A phenylalanine on a helix of the target, a DUF458 domain-containing protein from Bacillota, sat at the centre of the binding site, ringed by nonpolar side chains of a 64-residue helical minibinder. All structures and binding outcomes described here were computed predictions, not measurements.

Target sequence: MKMTFFISPTKGRLSFNQVFRDMLAFVNEHPEDSYKLIVGTDSQVRTDVYYVTAIVVLRVGKGGRFYYTKERQRGMISLKQRIFLETARSLEVASRLAGKIMSIGKTDLNIEIHLDVGEQGKTKEIIREVVGMVTGSGFDARIKPDSYGASKVADKFTK

Starting binder: MTILEKFKAAGMPPDVLPQILKILDNLKAILLAEGFAKDDKTADQIVEKAANHLVKIWKFLKSQ

Computed backbone of the complex, before any changes:
Amino acid sequence: MKMTFFISPTKGRLSFNQVFRDMLAFVNEHPEDSYKLIVGTDSQVRTDVYYVTAIVVLRVGKGGRFYYTKERQRGMISLKQRIFLETARSLEVASRLAGKIMSIGKTDLNIEIHLDVGEQGKTKEIIREVVGMVTGSGFDARIKPDSYGASKVADKFTK
Amino acid sequence: MTILEKFKAAGMPPDVLPQILKILDNLKAILLAEGFAKDDKTADQIVEKAANHLVKIWKFLKSQ
């Protein structure tokens, strides 16, 4: 079974649970501030397709951290298939983050999770419904399909 | 109709289907591990509804 790991530029290879703990430590340094966790995926086509998913943790107005993971998909696929899989992969990672935040119980931390899916209105509406089903109504308010720079961070690491 | 059959009927090429199924299996695991679904049957029902919405996304992308 293939293990997934993330790369932190400052902390090296991290499991998903280690990424989550690192993000919590960052948030807990200034728990009075607002934080956005932005998940985005980009892809690069060579002989195969490489997907890079980035998690960007923004302390609103003050900076942030990021982590990324890279996965190879064999074969050539169309642009529309790549956009679809980028969206699906970002949803998976965002749902995992959402689950971990919910699992630590009641928290007063001001954290929102944003799924970077671009400016496609119908796609955003459908993704919002999917997120709501996966995470429940209380958590649905925290995952917001939006257009952010997480896919641009992911793009830097597809090359 | 199975999830696989739904995506095939929507015109998803077979080279892409394994990755979609892997993503949906991971979503099911999240539902069970985090307690959003109390049992396998409930998790399957939620995943099936999520798959229906993903088919709508695919159809939308194809129509552009």
């Amino acid at each position: 079974m293939k293990m997934t790991f993330f790369i932190s530029p400052t902390k090296g290879r991290l499991s998903f649970n280690q990424v989550f703990r690192d993000m919590l430590a960052f948030v807990n340094e200034h728990p009075e501030d607002s934080y956005k966790l932005i998940v985005g995926t980009d892809s690069q086509v060579r002989t195969d397709v490489y997907y890079v998913t980035a998690i960007v943790v923004l302390r609103v107005g003050k900076g942030g951290r990021f982590y990324y993971t890279k996965e190879r998909q064999r074969g050539m696929i169309s642009l529309k298939q790549r956009i679809f899989l980028e969206t699906a992969r970002s949803l998976e990672v965002a749902s995992r983050l959402a689950g971990k935040i919910m699992s630590i119980g009641k928290t007063d931390l001001n954290i929102e999770i944003h799924l970077d899916v671009g400016e496609q209105g119908k796609t955003k509406e459908i993704i919002r419904e999917v997120v709501g089903m996966v995470t429940g109504s209380g958590f649905d308010a925290r995952i917001k399909p939006d257009s952010y720079g997480a896919s641009k961070v992911a793009d830097k690491f597809t090359k | 109709m199975t999830i696989l059959e739904k995506f095939k009927a929507a015109g998803m090429p077979p080279d892409v289907l394994p990755q979609i199924l892997k993503i949906l299996d991971n979503l099911k695991a999240i539902l069970l591990a985090e307690g959003f679904a109390k049992d396998d049957k409930t998790a399957d029902q939620i995943v099936e509804k999520a798959a229906n919405h993903l088919v709508k996304i695919w159809k939308f992308l194809k129509s552009q």

That phenylalanine, F84, met all three binder helices. Each variant carried mutations in the binder and was compared with the reference, the highest-ranking design up to that point.

## Variant 1: N26V

N26V ranked lower than the starting design. In helix 2, N26 had hydrogen-bonded to target E92, which a valine side chain cannot do. Losing that bond was a plausible cause, although the variant could not be placed reliably on the target.

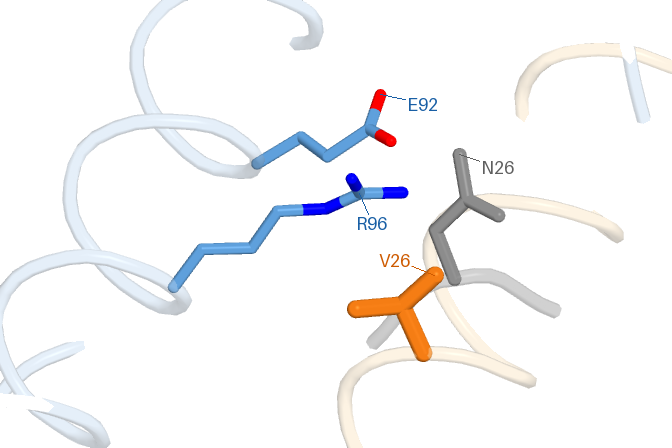
N26V beside target E92 and R96, with the old side chain gray, the new one orange and target residues blue. Dashes in these pictures mark polar contacts in a single prediction; the text counts only contacts that most of the models share.

## Variant 2: W58F

W58F was predicted to bind worse. The helix 3 tryptophan had rested against target K80, Q81 and F84. A smaller ring may have covered that patch less well, but the new pose was uncertain.

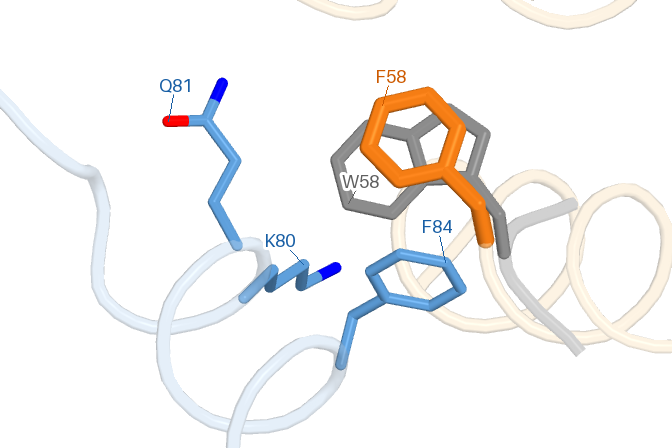
W58F with target K80, Q81 and F84.

## Variant 3: Q19E

Q19E left the ranking about level and was not kept. Q19, in helix 2, had touched target L85. No dependable pose showed where the added negative charge went.

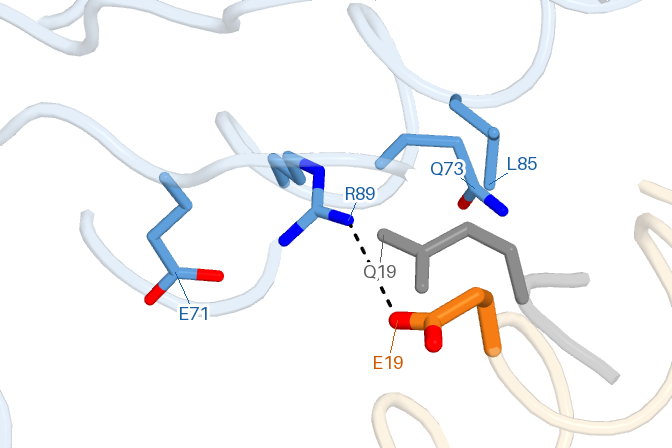
Q19E near target E71, Q73, L85 and R89.

## Variant 4: L61V

With L61V, the design ranked lower. From helix 3, L61 had reached the nonpolar side chains of target I83 and F84. The shorter valine may have fallen short of them or suited the helix less well; its placement was unresolved.

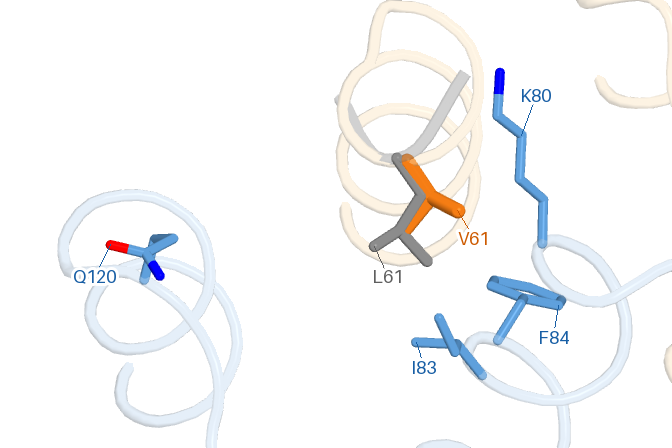
L61V with target K80, I83, F84 and Q120.

## Variant 5: L27H

L27H was predicted to bind far better and became the reference. The helix 2 leucine had only grazed target E92 and S95, whereas histidine hydrogen-bonded to target S137 and leaned on F139. A polar ring apparently suited this spot, where a hydroxyl lay beside an aromatic side chain.

Nearby, binder F36, I46 and A50 gained contacts with target F139, S137 and M133, respectively. Binder L31, F36 and K49 lost those with target V134, T135 and M133.

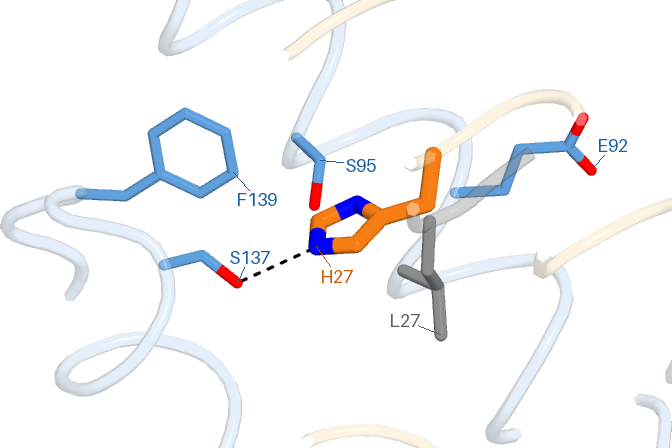
L27H among target E92, S95, S137 and F139.

## Variant 6: V16I

V16I made little difference to predicted binding, so the reference stood. This helix 2 position kept target Q81 and L85 and exchanged F84 for I77, perhaps an even trade of nonpolar surface.

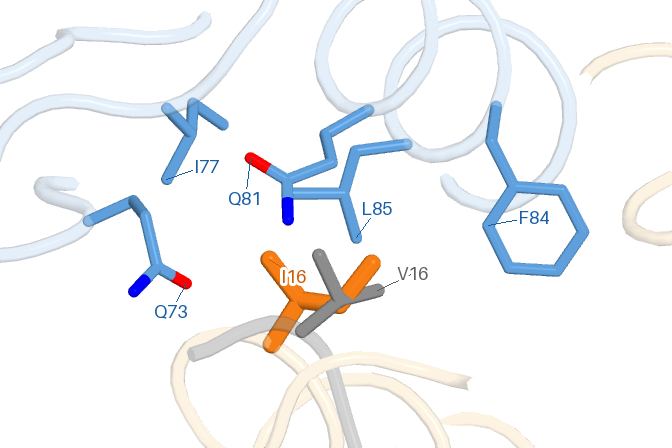
V16I with target Q73, I77, Q81, F84 and L85.

## Variant 7: H53Y

H53Y ranked far lower. In helix 3, H53 had hydrogen-bonded to target E129 while lying over G132 and M133. Tyrosine touched target E129 and V130 without that bond, and the hydrogen bonds from binder H27 to target S137 and binder D15 to target Q73 also disappeared. The larger ring seemed to unsettle the wider interface.

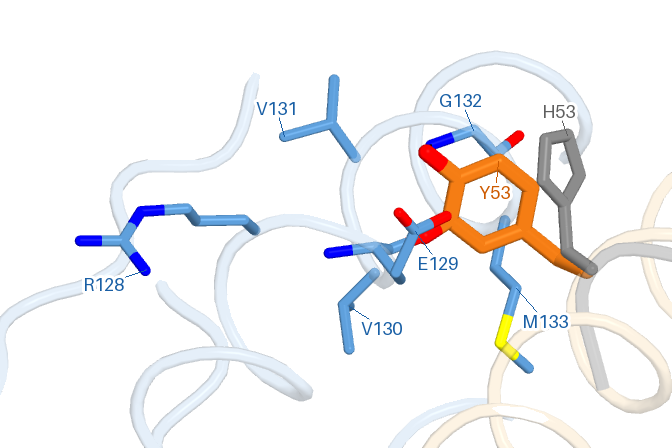
H53Y beside the target stretch from R128 to M133.

## Variant 8: H27Y

Predicted binding improved with H27Y, which was carried forward. Tyrosine preserved the hydrogen bond to target S137 and lay against S95 instead of F139. Binder I30 also gained target S95, and binder F36 gained target A98, although binder Q19 lost a hydrogen bond to target R89. The longer ring may have filled the space better while keeping the polar anchor.

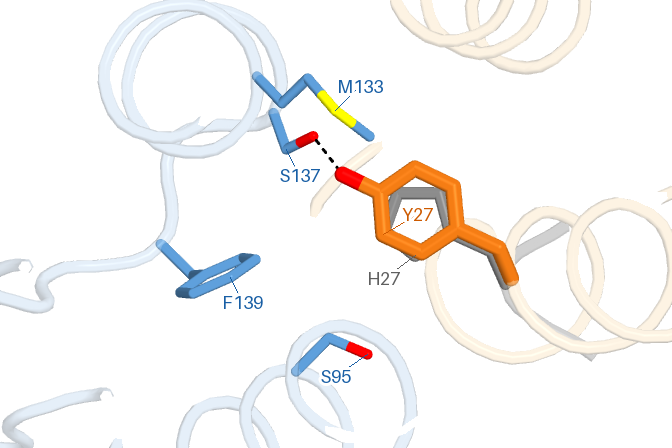
H27Y with target S95, M133, S137 and F139.

## Variant 9: F36I

F36I was predicted to bind worse. From the loop between helices 2 and 3, F36 had spread across target A98, G99, M102, G138 and F139. Isoleucine retained only M102, suggesting that it covered this patch less fully than the flat ring.

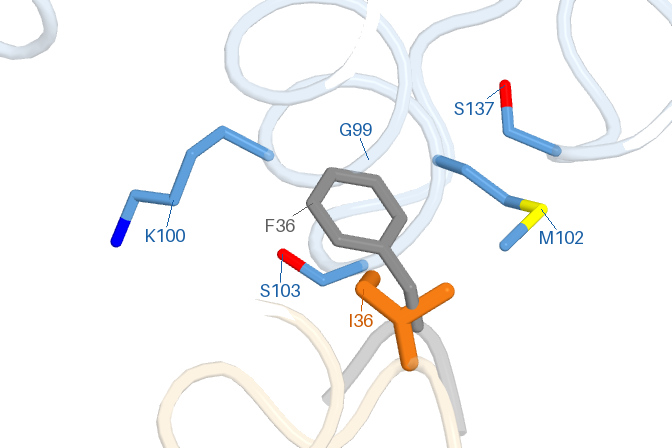
F36I near target G99, K100, M102, S103 and S137, with the old binder laid onto the new pose.

## Variant 10: Q19N/L61H

The double mutation Q19N/L61H ranked far below the reference. Binder Q19 had contacted target Q73 and L85, and binder L61 had nestled among target I83, F84 and I126. A polar histidine in that greasy cluster was a possible cause, but no trustworthy pose emerged and neither mutation was tested alone.

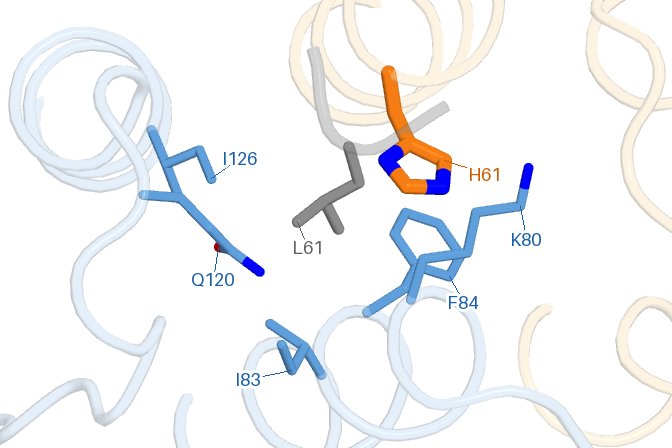
L61H near target K80, I83, F84, Q120 and I126, with the variant laid onto the earlier design's pose.

## Variant 11: H53N

H53N was predicted to bind far worse, and its position on the target was undetermined. Asparagine can donate a hydrogen bond, but it may have been too short to reach target E129, and it had no ring to lay over G132 and M133.

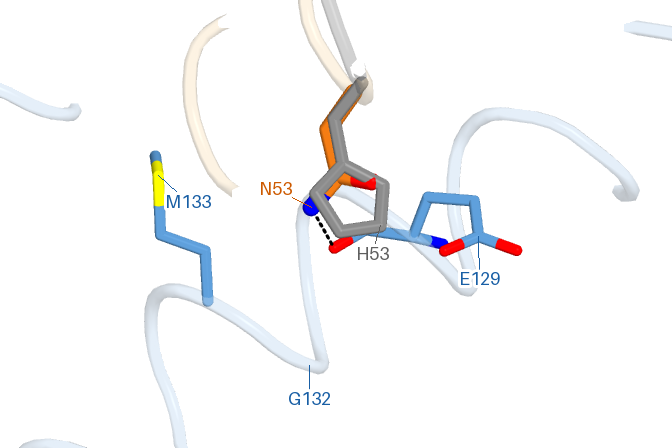
H53N with target E129, G132 and M133.

## Variant 12: H53Q

H53Q also ranked far lower, again without a reliable pose. Glutamine roughly matches histidine in reach, so a donor of suitable length for target E129 seemed insufficient. The compact ring's fit against target G132 and M133 probably mattered too.

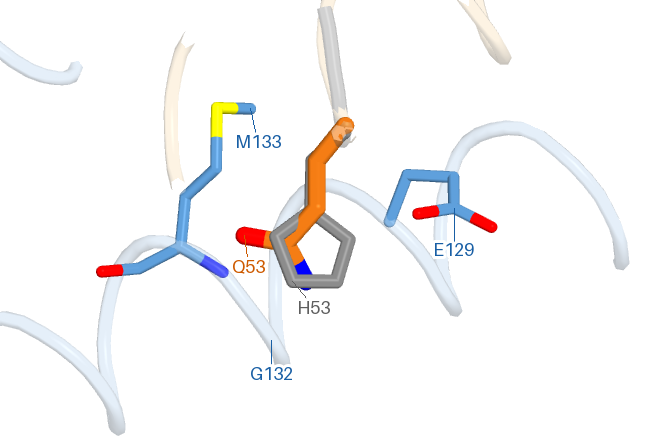
H53Q beside target E129, G132 and M133.

## Variant 13: H53Q/L61F

Predicted binding was far worse for H53Q/L61F. It replaced both the histidine bonded to target E129 and the leucine against target I83, F84 and I126, and the new contacts could not be established. Since H53Q alone had caused a large drop, the result said little about L61F.

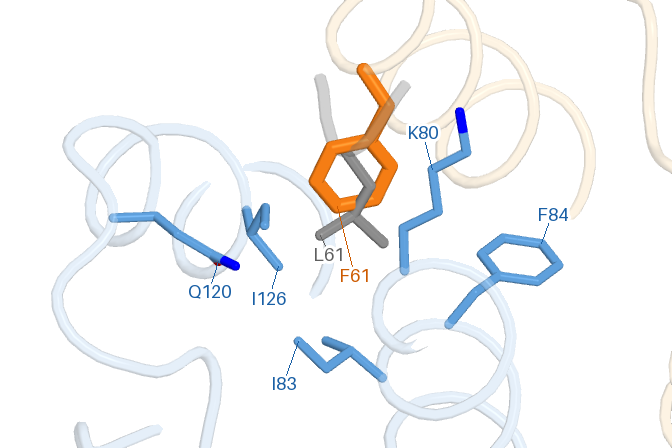
L61F near target K80, I83, F84, Q120 and I126, with the variant superimposed on the earlier design's pose.

## Variant 14: K62M

K62M ranked higher and joined Y27 in the reference. Near the end of helix 3, the lysine had scarcely met target K80, whereas methionine settled against it. Removing a like charge probably let the side chain use the hydrocarbon stem of K80. Elsewhere, binder Y27 and L31 picked up target F139, and binder Q19 regained its hydrogen bond to target R89.

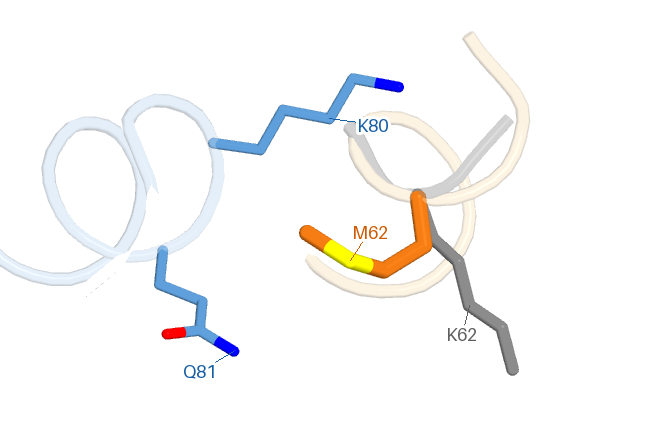
K62M with target K80 and Q81.

## Variant 15: F36I

Repeated on the reference containing M62, F36I ranked about the same and was not adopted. Isoleucine again gave up target A98, G99 and G138, but this time held F139 as well as M102. That retained contact may explain why the same mutation was tolerated in this background.

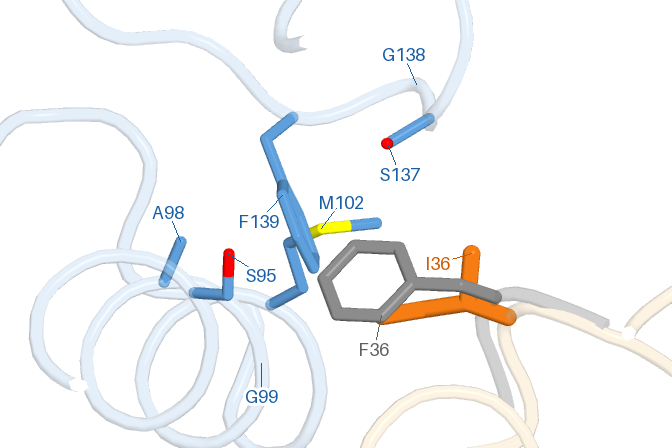
F36I among target S95, A98, G99, M102, S137, G138 and F139.

## Variant 16: K22G/Q64R

K22G/Q64R was predicted to bind better, and both mutations were kept. Position 22, in helix 2, had no persistent target partner before or after. At the C-terminus, Q64 had touched target K122 and made a backbone hydrogen bond with K80. Arginine gave up the K122 contact, kept the K80 bond, and added hydrogen bonds to target T123 and the backbone of V117 and G121. Binder F60 also gained target E129. These contacts pointed toward the long, donor-rich arginine, but no variant separated the two mutations.

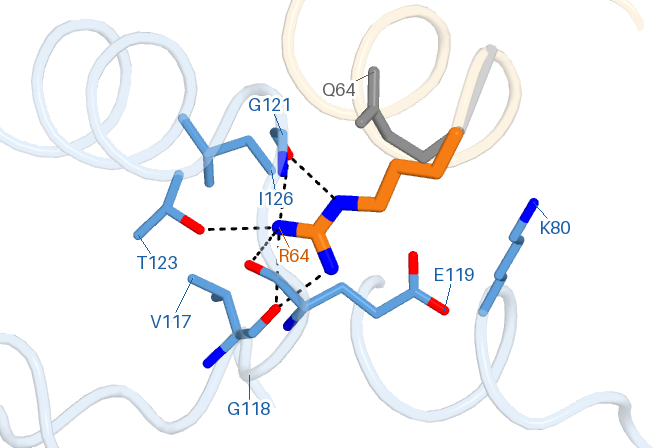
Q64R with target K80, V117, G118, E119, G121, T123 and I126.

## The resulting design

The highest-ranking design carried K22G/L27Y/K62M/Q64R relative to the start. It was predicted to bind far better than the starting binder, and its interface was modelled with confidence.

Final binder: MTILEKFKAAGMPPDVLPQILGILDNYKAILLAEGFAKDDKTADQIVEKAANHLVKIWKFLMSR

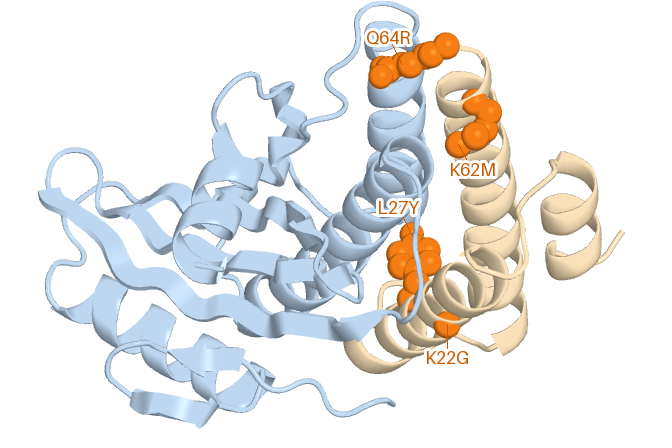
The whole final complex, with the target pale blue, the binder pale orange and side chains that differ from the start as orange spheres.

## What the predictions favored

The predictions favored a nonpolar collar around target F84, formed by binder M12, V16, I20, L54, I57, W58 and L61, with hydrogen bonds flanking it. Among single mutations, binder positions 27 and 53 had the largest effects. Position 27 preferred a ring able to bond to target S137, tyrosine more than histidine. Position 53 preferred histidine facing target E129, with tyrosine, asparagine and glutamine all ranking far lower.

Toward the edges, the favored binder had N26 bonded to target E92, an uncharged M62 against target K80, and F36 across the patch around target M102, where isoleucine was tolerated in only one background. Binder R64 reaching the target loop at V117 and G121 was also favored, though tested only alongside K22G. The changes to avoid, by these predictions, were replacing binder H53, trading the polar N26 for valine, and shrinking W58 or L61 beside target F84.